The target was a P-II family nitrogen regulator from Nitrospirota. The site on it took in several β-strands, neighbouring loops rich in phenylalanine, and a helical tyrosine.

Target sequence: MKIVEAILKSSKVDAVKSALVKVGVRGLTVVDVNGFGNKKAEREIYRGAEFTPEFVPMVNMRVIVGDDEAQRAIDTIVGTSQTGKAGDGIIFVGGISELVRISTGETGEKAL

The starting binder was a 68-residue minibinder: GGRWERFHFFVLVDEEDEEIARALRRAAIRHLESEGYEVDLRNYRIVFLLVAPDVYILWIILRARRRS

Predicted starting complex, target first:
């Protein structure tokens, strides 16, 4: 099993959620975040310059899927959220060694 | 004043550097203050999450409330 996490603009969240549901994703979590990823700004901190990062409203979306579903989830998120401009976001994928549904005690893919 | 809320800041960095983390926490506080929030300076969390080779999410969690 894999966890697919996307950090993307808040304006894209509803479309991405709808697209993921259509390809069979049954559950996701969403956290509002303030995002910043400019390495130049980090170097300005080291130089003692006044640092004023431009935090952008973004969302961290998380979905847990089977191993054979992860690429489709990635393609769905990219296809729905991509504009080709800087700031579209990032996706990263991690392995899940164990999953337990608290309400039922079901484990593994049955817990999805 | 309003209710205390949690605010999450995700910053992409290429190393675990505590000086960078402290500076970014100060910047996140200033950001919330500029949006009309009072920040709880005592209750915060800072986590480095490695998400790819040489790519970290610096995850800062602040608590703040709207000024009345």

All structures and binding effects described here were computed, and none was measured.

In the starting model, the binder's first strand ran alongside a target strand, with His8 and Phe10 making backbone hydrogen bonds to the target's Asn34 and Phe36. The binder's first helix lay against the target's Tyr46, Phe51, Pro53 and Phe55, while binder Val51 and Ile57 met the target's Phe92. Each round altered the binder and compared it with the baseline, the best design up to that point.

Round 1 changed Val11 to Met, and the complex was predicted to form about as readily as before. Valine, on the first strand, had rested against the target's Phe36. The longer, flexible methionine kept that contact and also reached the target's Phe51, while binder Phe10 shifted among its partners. The extra reach brought no clear benefit here, and the starting design remained the baseline.

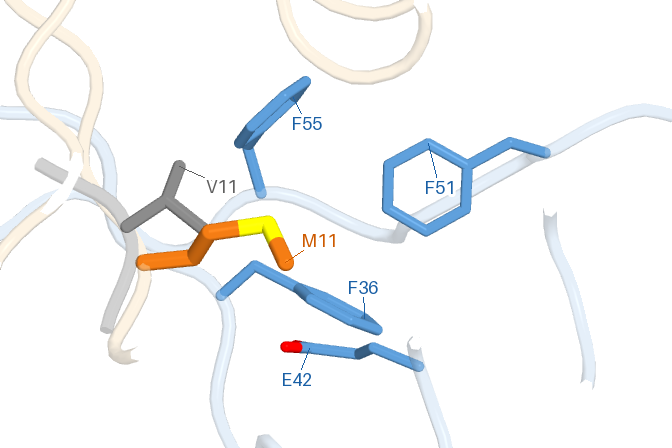
Val11 to Met beside target Phe36, Glu42, Phe51 and Phe55, with the old side chain in gray, the new one in orange and target residues in blue. Each close-up shows one of several predicted models, with close polar atoms joined by dashes; some don't hold up in repeat predictions, and the text doesn't count them.

Round 2 tried Ala23 to Ser, and modelled binding held steady. This alanine in the first helix had no consistent contact with the target, which may be why an added hydroxyl mattered little. The variant could not be placed reliably, so serine's role stayed unknown, and the change was not kept.

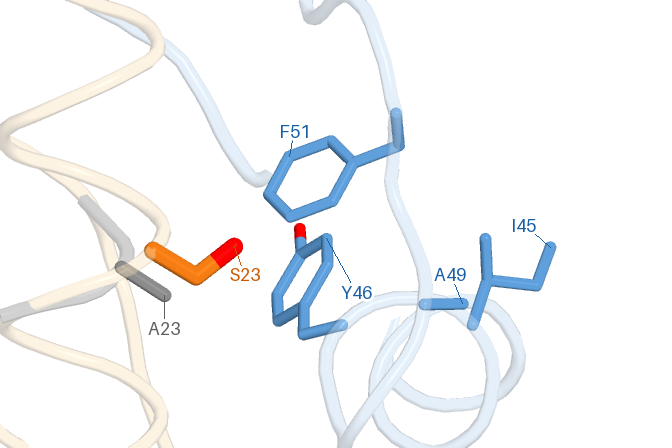
Ala23 to Ser, with target Ile45, Tyr46, Ala49 and Phe51.

In round 3, Phe10 to Lys together with Glu19 to Gln seemed to disfavor complex formation in the prediction. Phe10 had lain against the target's Ile7, Val33 and Asn60, whereas Glu19, in the helix, had no steady partner. The variant's binding geometry was uncertain. Putting a charge on a largely nonpolar patch was the likelier cause, but the two changes were not separated, and both were dropped.

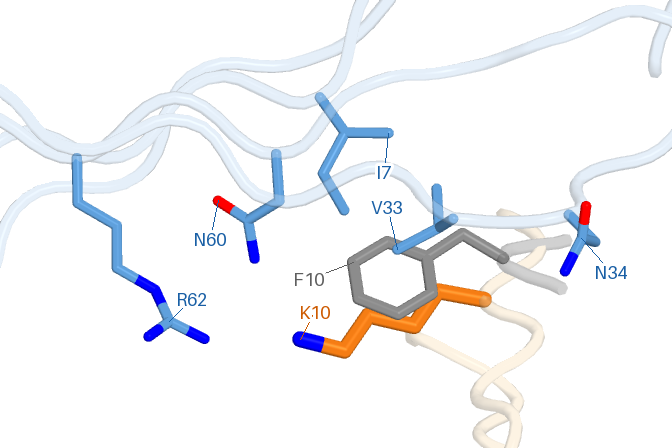
Phe10 to Lys, with target Ile7, Val33, Asn34, Asn60 and Arg62.

Round 4 combined Phe9 to Leu with Ala28 to Gly, and the computed complex appeared less stable than the baseline. Both original residues had touched the target's Phe55, one from the strand and one from the helix, and Phe9 had also met the target's Asn34. No dependable arrangement emerged for the variant. Smaller side chains may have left Phe55 poorly covered, and glycine may have loosened the helix, but neither change could be blamed alone. Both were discarded.

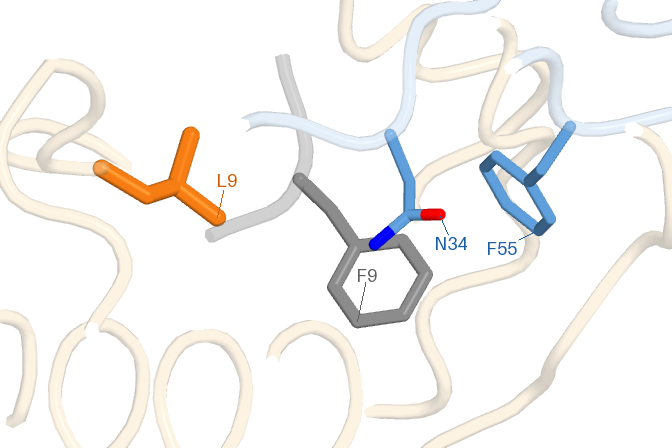
Phe9 to Leu, with the variant laid onto the earlier design's pose beside target Asn34 and Phe55.

Round 5 changed Val13 to Leu, which did essentially nothing to predicted binding. Valine, further along the first strand, had made no lasting contact, and leucine only grazed the target's Lys39. So light a touch on a flexible, charged side chain probably buried little surface. Valine stayed.

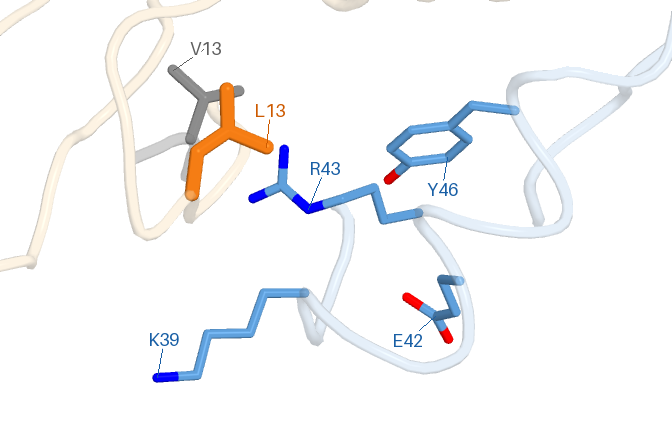
Val13 to Leu, with target Lys39, Glu42, Arg43 and Tyr46.

With Arg30 changed to Lys in round 6, the complex was expected to form about as readily as the baseline. From the helix, arginine had hydrogen-bonded to the backbone of the target's Phe51. Lysine retains the positive charge and can also donate hydrogen bonds, but the model was too uncertain to show whether it did. Arginine was kept, though it did not look essential.

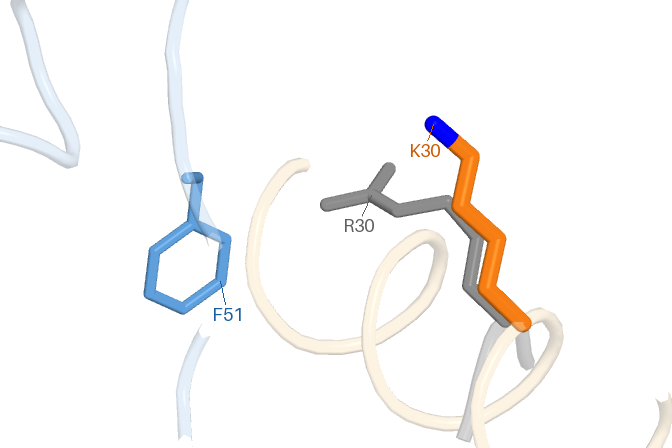
Arg30 to Lys, with target Phe51.

Round 7 tried Glu15 to Asn and Asp17 to Asn, and binding was level with the baseline, per the model. Neither of these binder loop residues had engaged the target consistently. Afterwards Asn15 still did not, and Asn17 just brushed the target's Tyr46. The target's Glu42 gained a backbone hydrogen bond with binder Asp14 and a contact with binder Ile20. Removing two negative charges apparently made little net difference, and the pair was set aside.

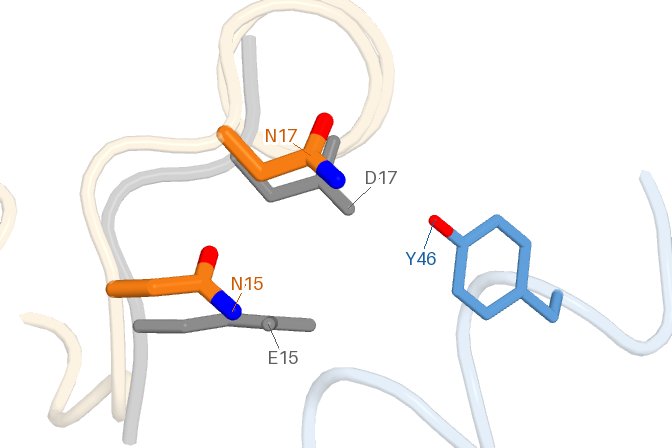
Asp17 to Asn and Glu15 to Asn, with target Tyr46.

In round 8, His8 to Ile together with Val51 to Ile was predicted to favor complex formation. Ile8 kept the backbone hydrogen bonds to the target's Asn34 and the contact with its Val33, though it no longer reached Val31. On the binder's third strand, Ile51 met the target's Phe92 as valine had. Binder Phe10 traded the target's Asn60 for Gly35, and binder Trp59 gained the target's Ile7.

Isoleucine is nonpolar and β-branched, so it plausibly suited both the strands and their greasy partners. The gain could not be assigned to either change, and the two entered the baseline together.

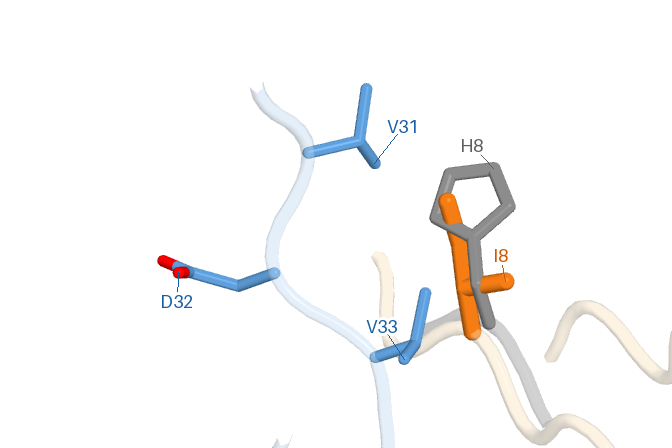
His8 to Ile, with target Val31, Asp32 and Val33.

Round 9 changed Ile51 to Met, and the modelled complex appeared less stable. Isoleucine had sat against the target's Phe92, but the methionine variant could not be positioned with confidence. Since both residues are hydrophobic, the loss may have come from exchanging a compact, branched side chain for a longer, floppier one. Isoleucine stayed.

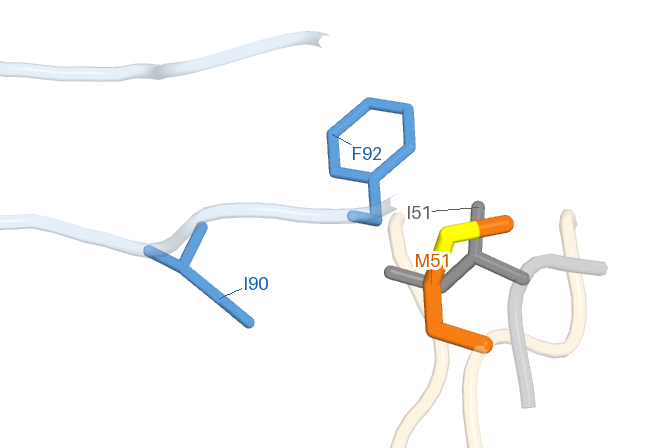
Ile51 to Met, with target Ile90 and Phe92.

Round 10 changed Phe10 to Asn, which reduced predicted binding. In this baseline the ring covered the target's Ile7, Val33, Gly35 and Ile90, while its backbone paired with the target's Asn34 and Phe36. The variant's placement was unresolved. A small polar amide would be a poor cover for that nonpolar surface, and asparagine is also a weak strand former. The change was rejected.

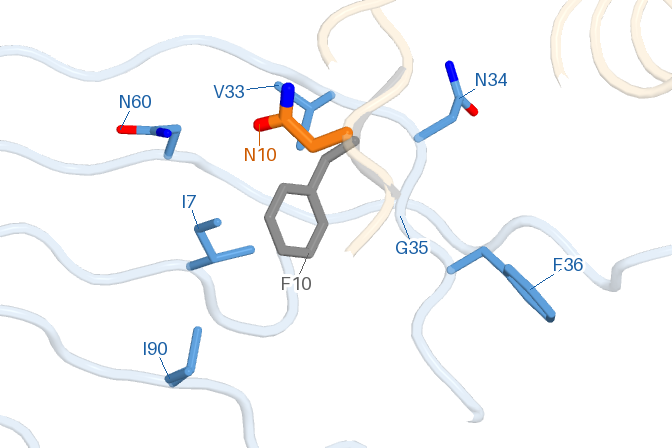
Phe10 to Asn, with target Ile7, Val33, Asn34, Gly35, Phe36, Asn60 and Ile90.

Round 11 returned to Val11 to Met, now alongside Ile8 and Ile51, and the complex was predicted to form more readily. As in round 1, methionine added the target's Phe51 to the existing Phe36 contact. This time the helix also gained contacts, binder Ala23 with the target's Phe51 and binder Leu24 with its Phe55, and binder Phe10 picked up the target's Asn34.

Methionine's pliable, sulfur-containing chain fits well against aromatic rings, and it may have helped the loop settle against the helix. Its value evidently depended on the surrounding sequence, since it had been neutral earlier. Met11 joined the baseline.

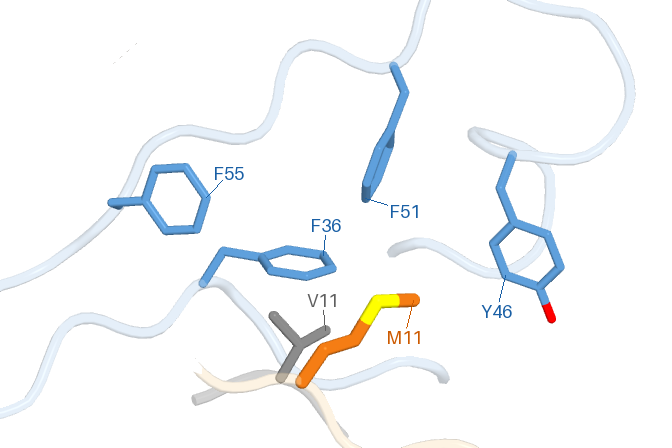
Val11 to Met, with target Phe36, Tyr46, Phe51 and Phe55.

Round 12 tried Phe10 to Asn on this new baseline, and modelled binding dropped sharply. The ring had been touching the target's Ile7, Val33, Asn34, Gly35 and Met58, and again the asparagine variant yielded no trustworthy geometry. Met11 next door apparently could not make up for the missing aromatic surface, so Phe10 was retained.

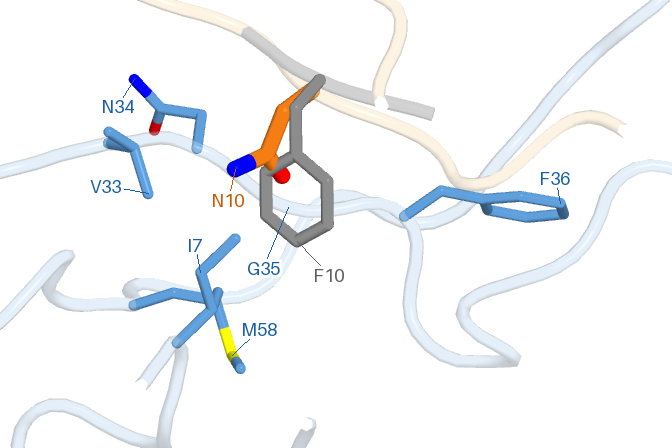
Phe10 to Asn, with target Ile7, Val33, Asn34, Gly35, Phe36 and Met58.

In round 13, Ile51 to Met was repeated with Met11 present, and it strongly disfavored complex formation in the model. Methionine did reach the target's Phe92, as isoleucine had. Elsewhere, however, binder Leu12 lost the target's Ile90 and binder Trp59 lost its Ile7. Touching Phe92 was therefore not enough, and the branched residue may have held the binder's sheet at a better fit against the target. The baseline stood.

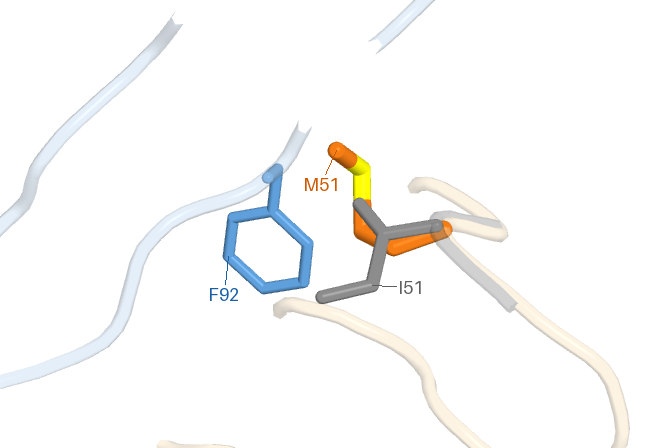
Ile51 to Met, with target Phe92.

Round 14 changed Ile8 to Tyr, and the computed complex appeared about as stable as the baseline. Tyrosine preserved the backbone bonds to the target's Asn34 and the contact with Val33, and it reached Val31 as histidine once had. Binder Ala27 lost touch with the target's Phe51. All three residues seen at position 8 supported the same strand pairing, suggesting some freedom in side-chain shape there. Isoleucine was kept.

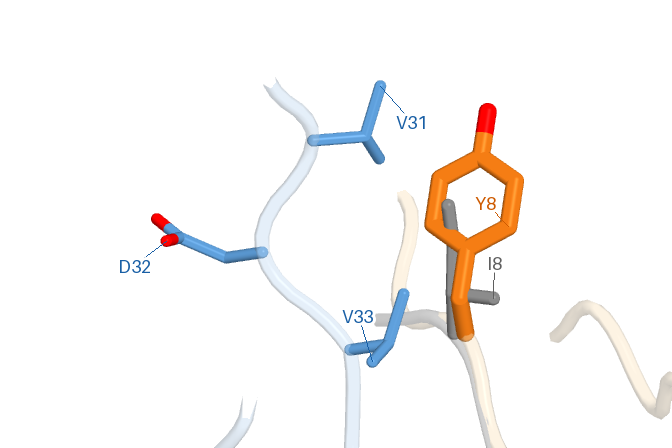
Ile8 to Tyr, with target Val31, Asp32 and Val33.

Round 15 changed Leu49 to Gln, which greatly improved predicted binding. Leucine, on the third strand, had no steady target contact, and glutamine made only glancing ones with the target's Glu5 and Phe92. Binder Met11 and Ala23 both lost the target's Phe51. These contacts did not explain so large a gain. One possibility was that a polar amide sat more comfortably than leucine beside the charged Glu5, though no hydrogen bond was seen. Gln49 was carried forward.

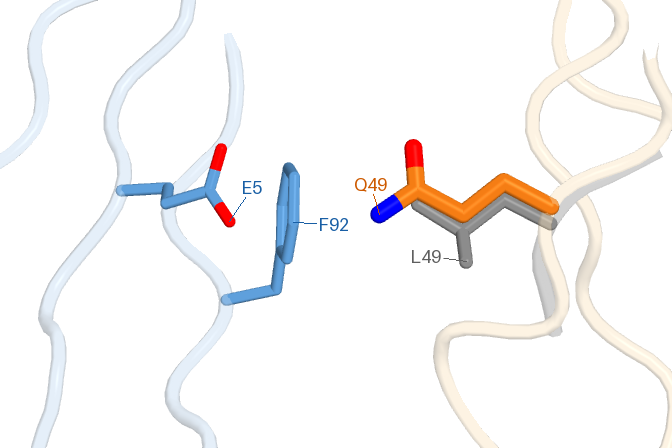
Leu49 to Gln, with target Glu5 and Phe92.

With Leu24 changed to Val in round 16, the complex was expected to form less readily. Leucine had reached from the helix to the target's Phe55, whereas valine met its Phe51 instead. Binder Met11 also regained Phe51, and binder Val13 and Asp14 engaged the target's Glu42. These additions did not compensate, perhaps because valine is shorter and less suited to a helix. Leucine stayed.

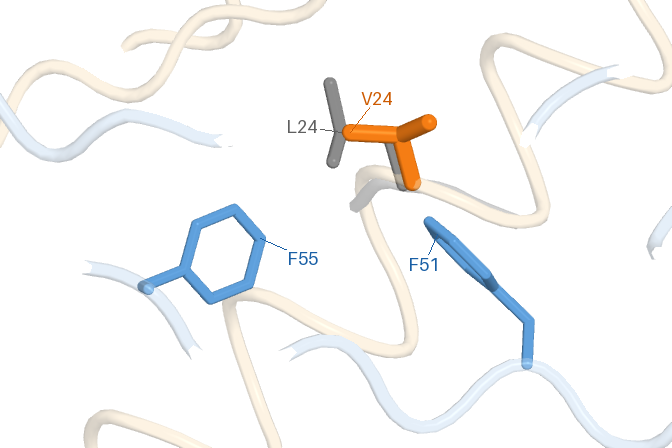
Leu24 to Val, with target Phe51 and Phe55.

Round 17 tried Leu12 to Phe with Val55 to Phe, and binding fell, per the model. Leu12, on the first strand, had touched the target's Ile90, and Phe12 extended this to Gly37 and Lys39. On the binder's fourth strand, position 55 went from having no steady partner to leaning on Ile90 too. Binder Ile20 moved from the target's Tyr46 to Ile45, and binder Trp59 gained the target's Asn60. Two rings around one isoleucine may have crowded the interface, but their effects were not separated. Neither was kept.

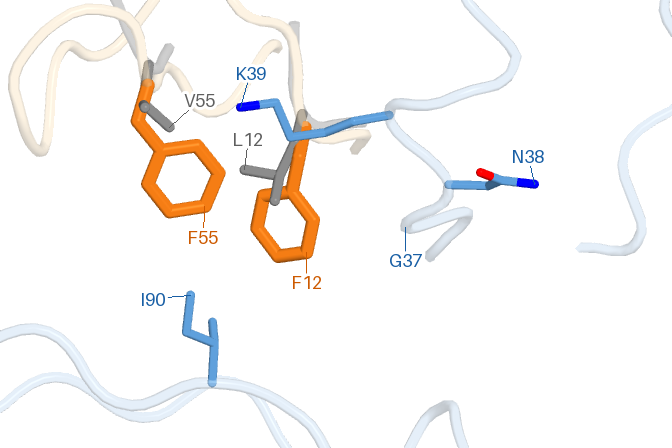
Leu12 to Phe and Val55 to Phe, with target Gly37, Asn38, Lys39 and Ile90.

In round 18, Phe10 to Val was predicted to disfavor complex formation. Valine held the backbone bond to the target's Asn34 and added one to Phe36, but it touched only Val33, giving up Ile7, Asn34, Gly35 and Met58. Binder Trp59 slipped from the target's Val33 to Asn60, and binder Ile20 gained the target's Ile45. Since valine is both hydrophobic and at home in a strand, the result suggested that this position also needed phenylalanine's size. The change was dropped.

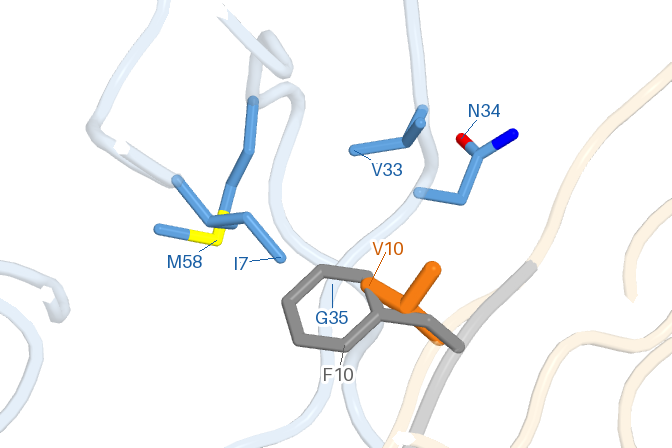
Phe10 to Val, with target Ile7, Val33, Asn34, Gly35 and Met58.

The best design overall was the one from round 15, carrying His8 to Ile, Val11 to Met, Leu49 to Gln and Val51 to Ile. It was predicted to bind far better than the starting design, with a confidently modelled interface.

Final sequence: GGRWERFIFFMLVDEEDEEIARALRRAAIRHLESEGYEVDLRNYRIVFQLIAPDVYILWIILRARRRS

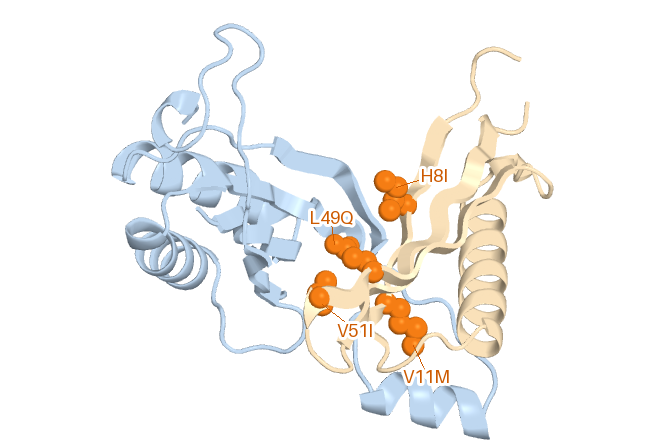
The whole final complex, with the target in pale blue, the binder in pale orange and the side chains that differ from the start as orange spheres.

For this target, the predictions favored a binder strand paired through its backbone with the target's Asn34 and lined with hydrophobic side chains. Binder position 10 wanted a large nonpolar residue, with phenylalanine covering the target's Ile7, Val33, Gly35 and Met58. Position 8 accepted isoleucine or tyrosine over the target's Val33, and methionine at 11, against the target's Phe36, helped once Ile8 and Ile51 were present. Beside the target's Phe92, the models preferred branched isoleucine at binder position 51 and polar glutamine at 49. The target's Phe55 was covered by binder Phe9, Leu24, Ala27 and His31, while binder Ile20, Ile57 and Trp59 supplied contacts that were never tested directly.

The predictions argued against small or polar residues at binder position 10, methionine at 51 and valine at 24. They also disfavored shrinking positions 9 and 28 together, or placing rings at both 12 and 55. Changes at the fringe, at 13, 15, 17, 23 and 30, made little computed difference, and added contacts alone were a poor guide to a better design.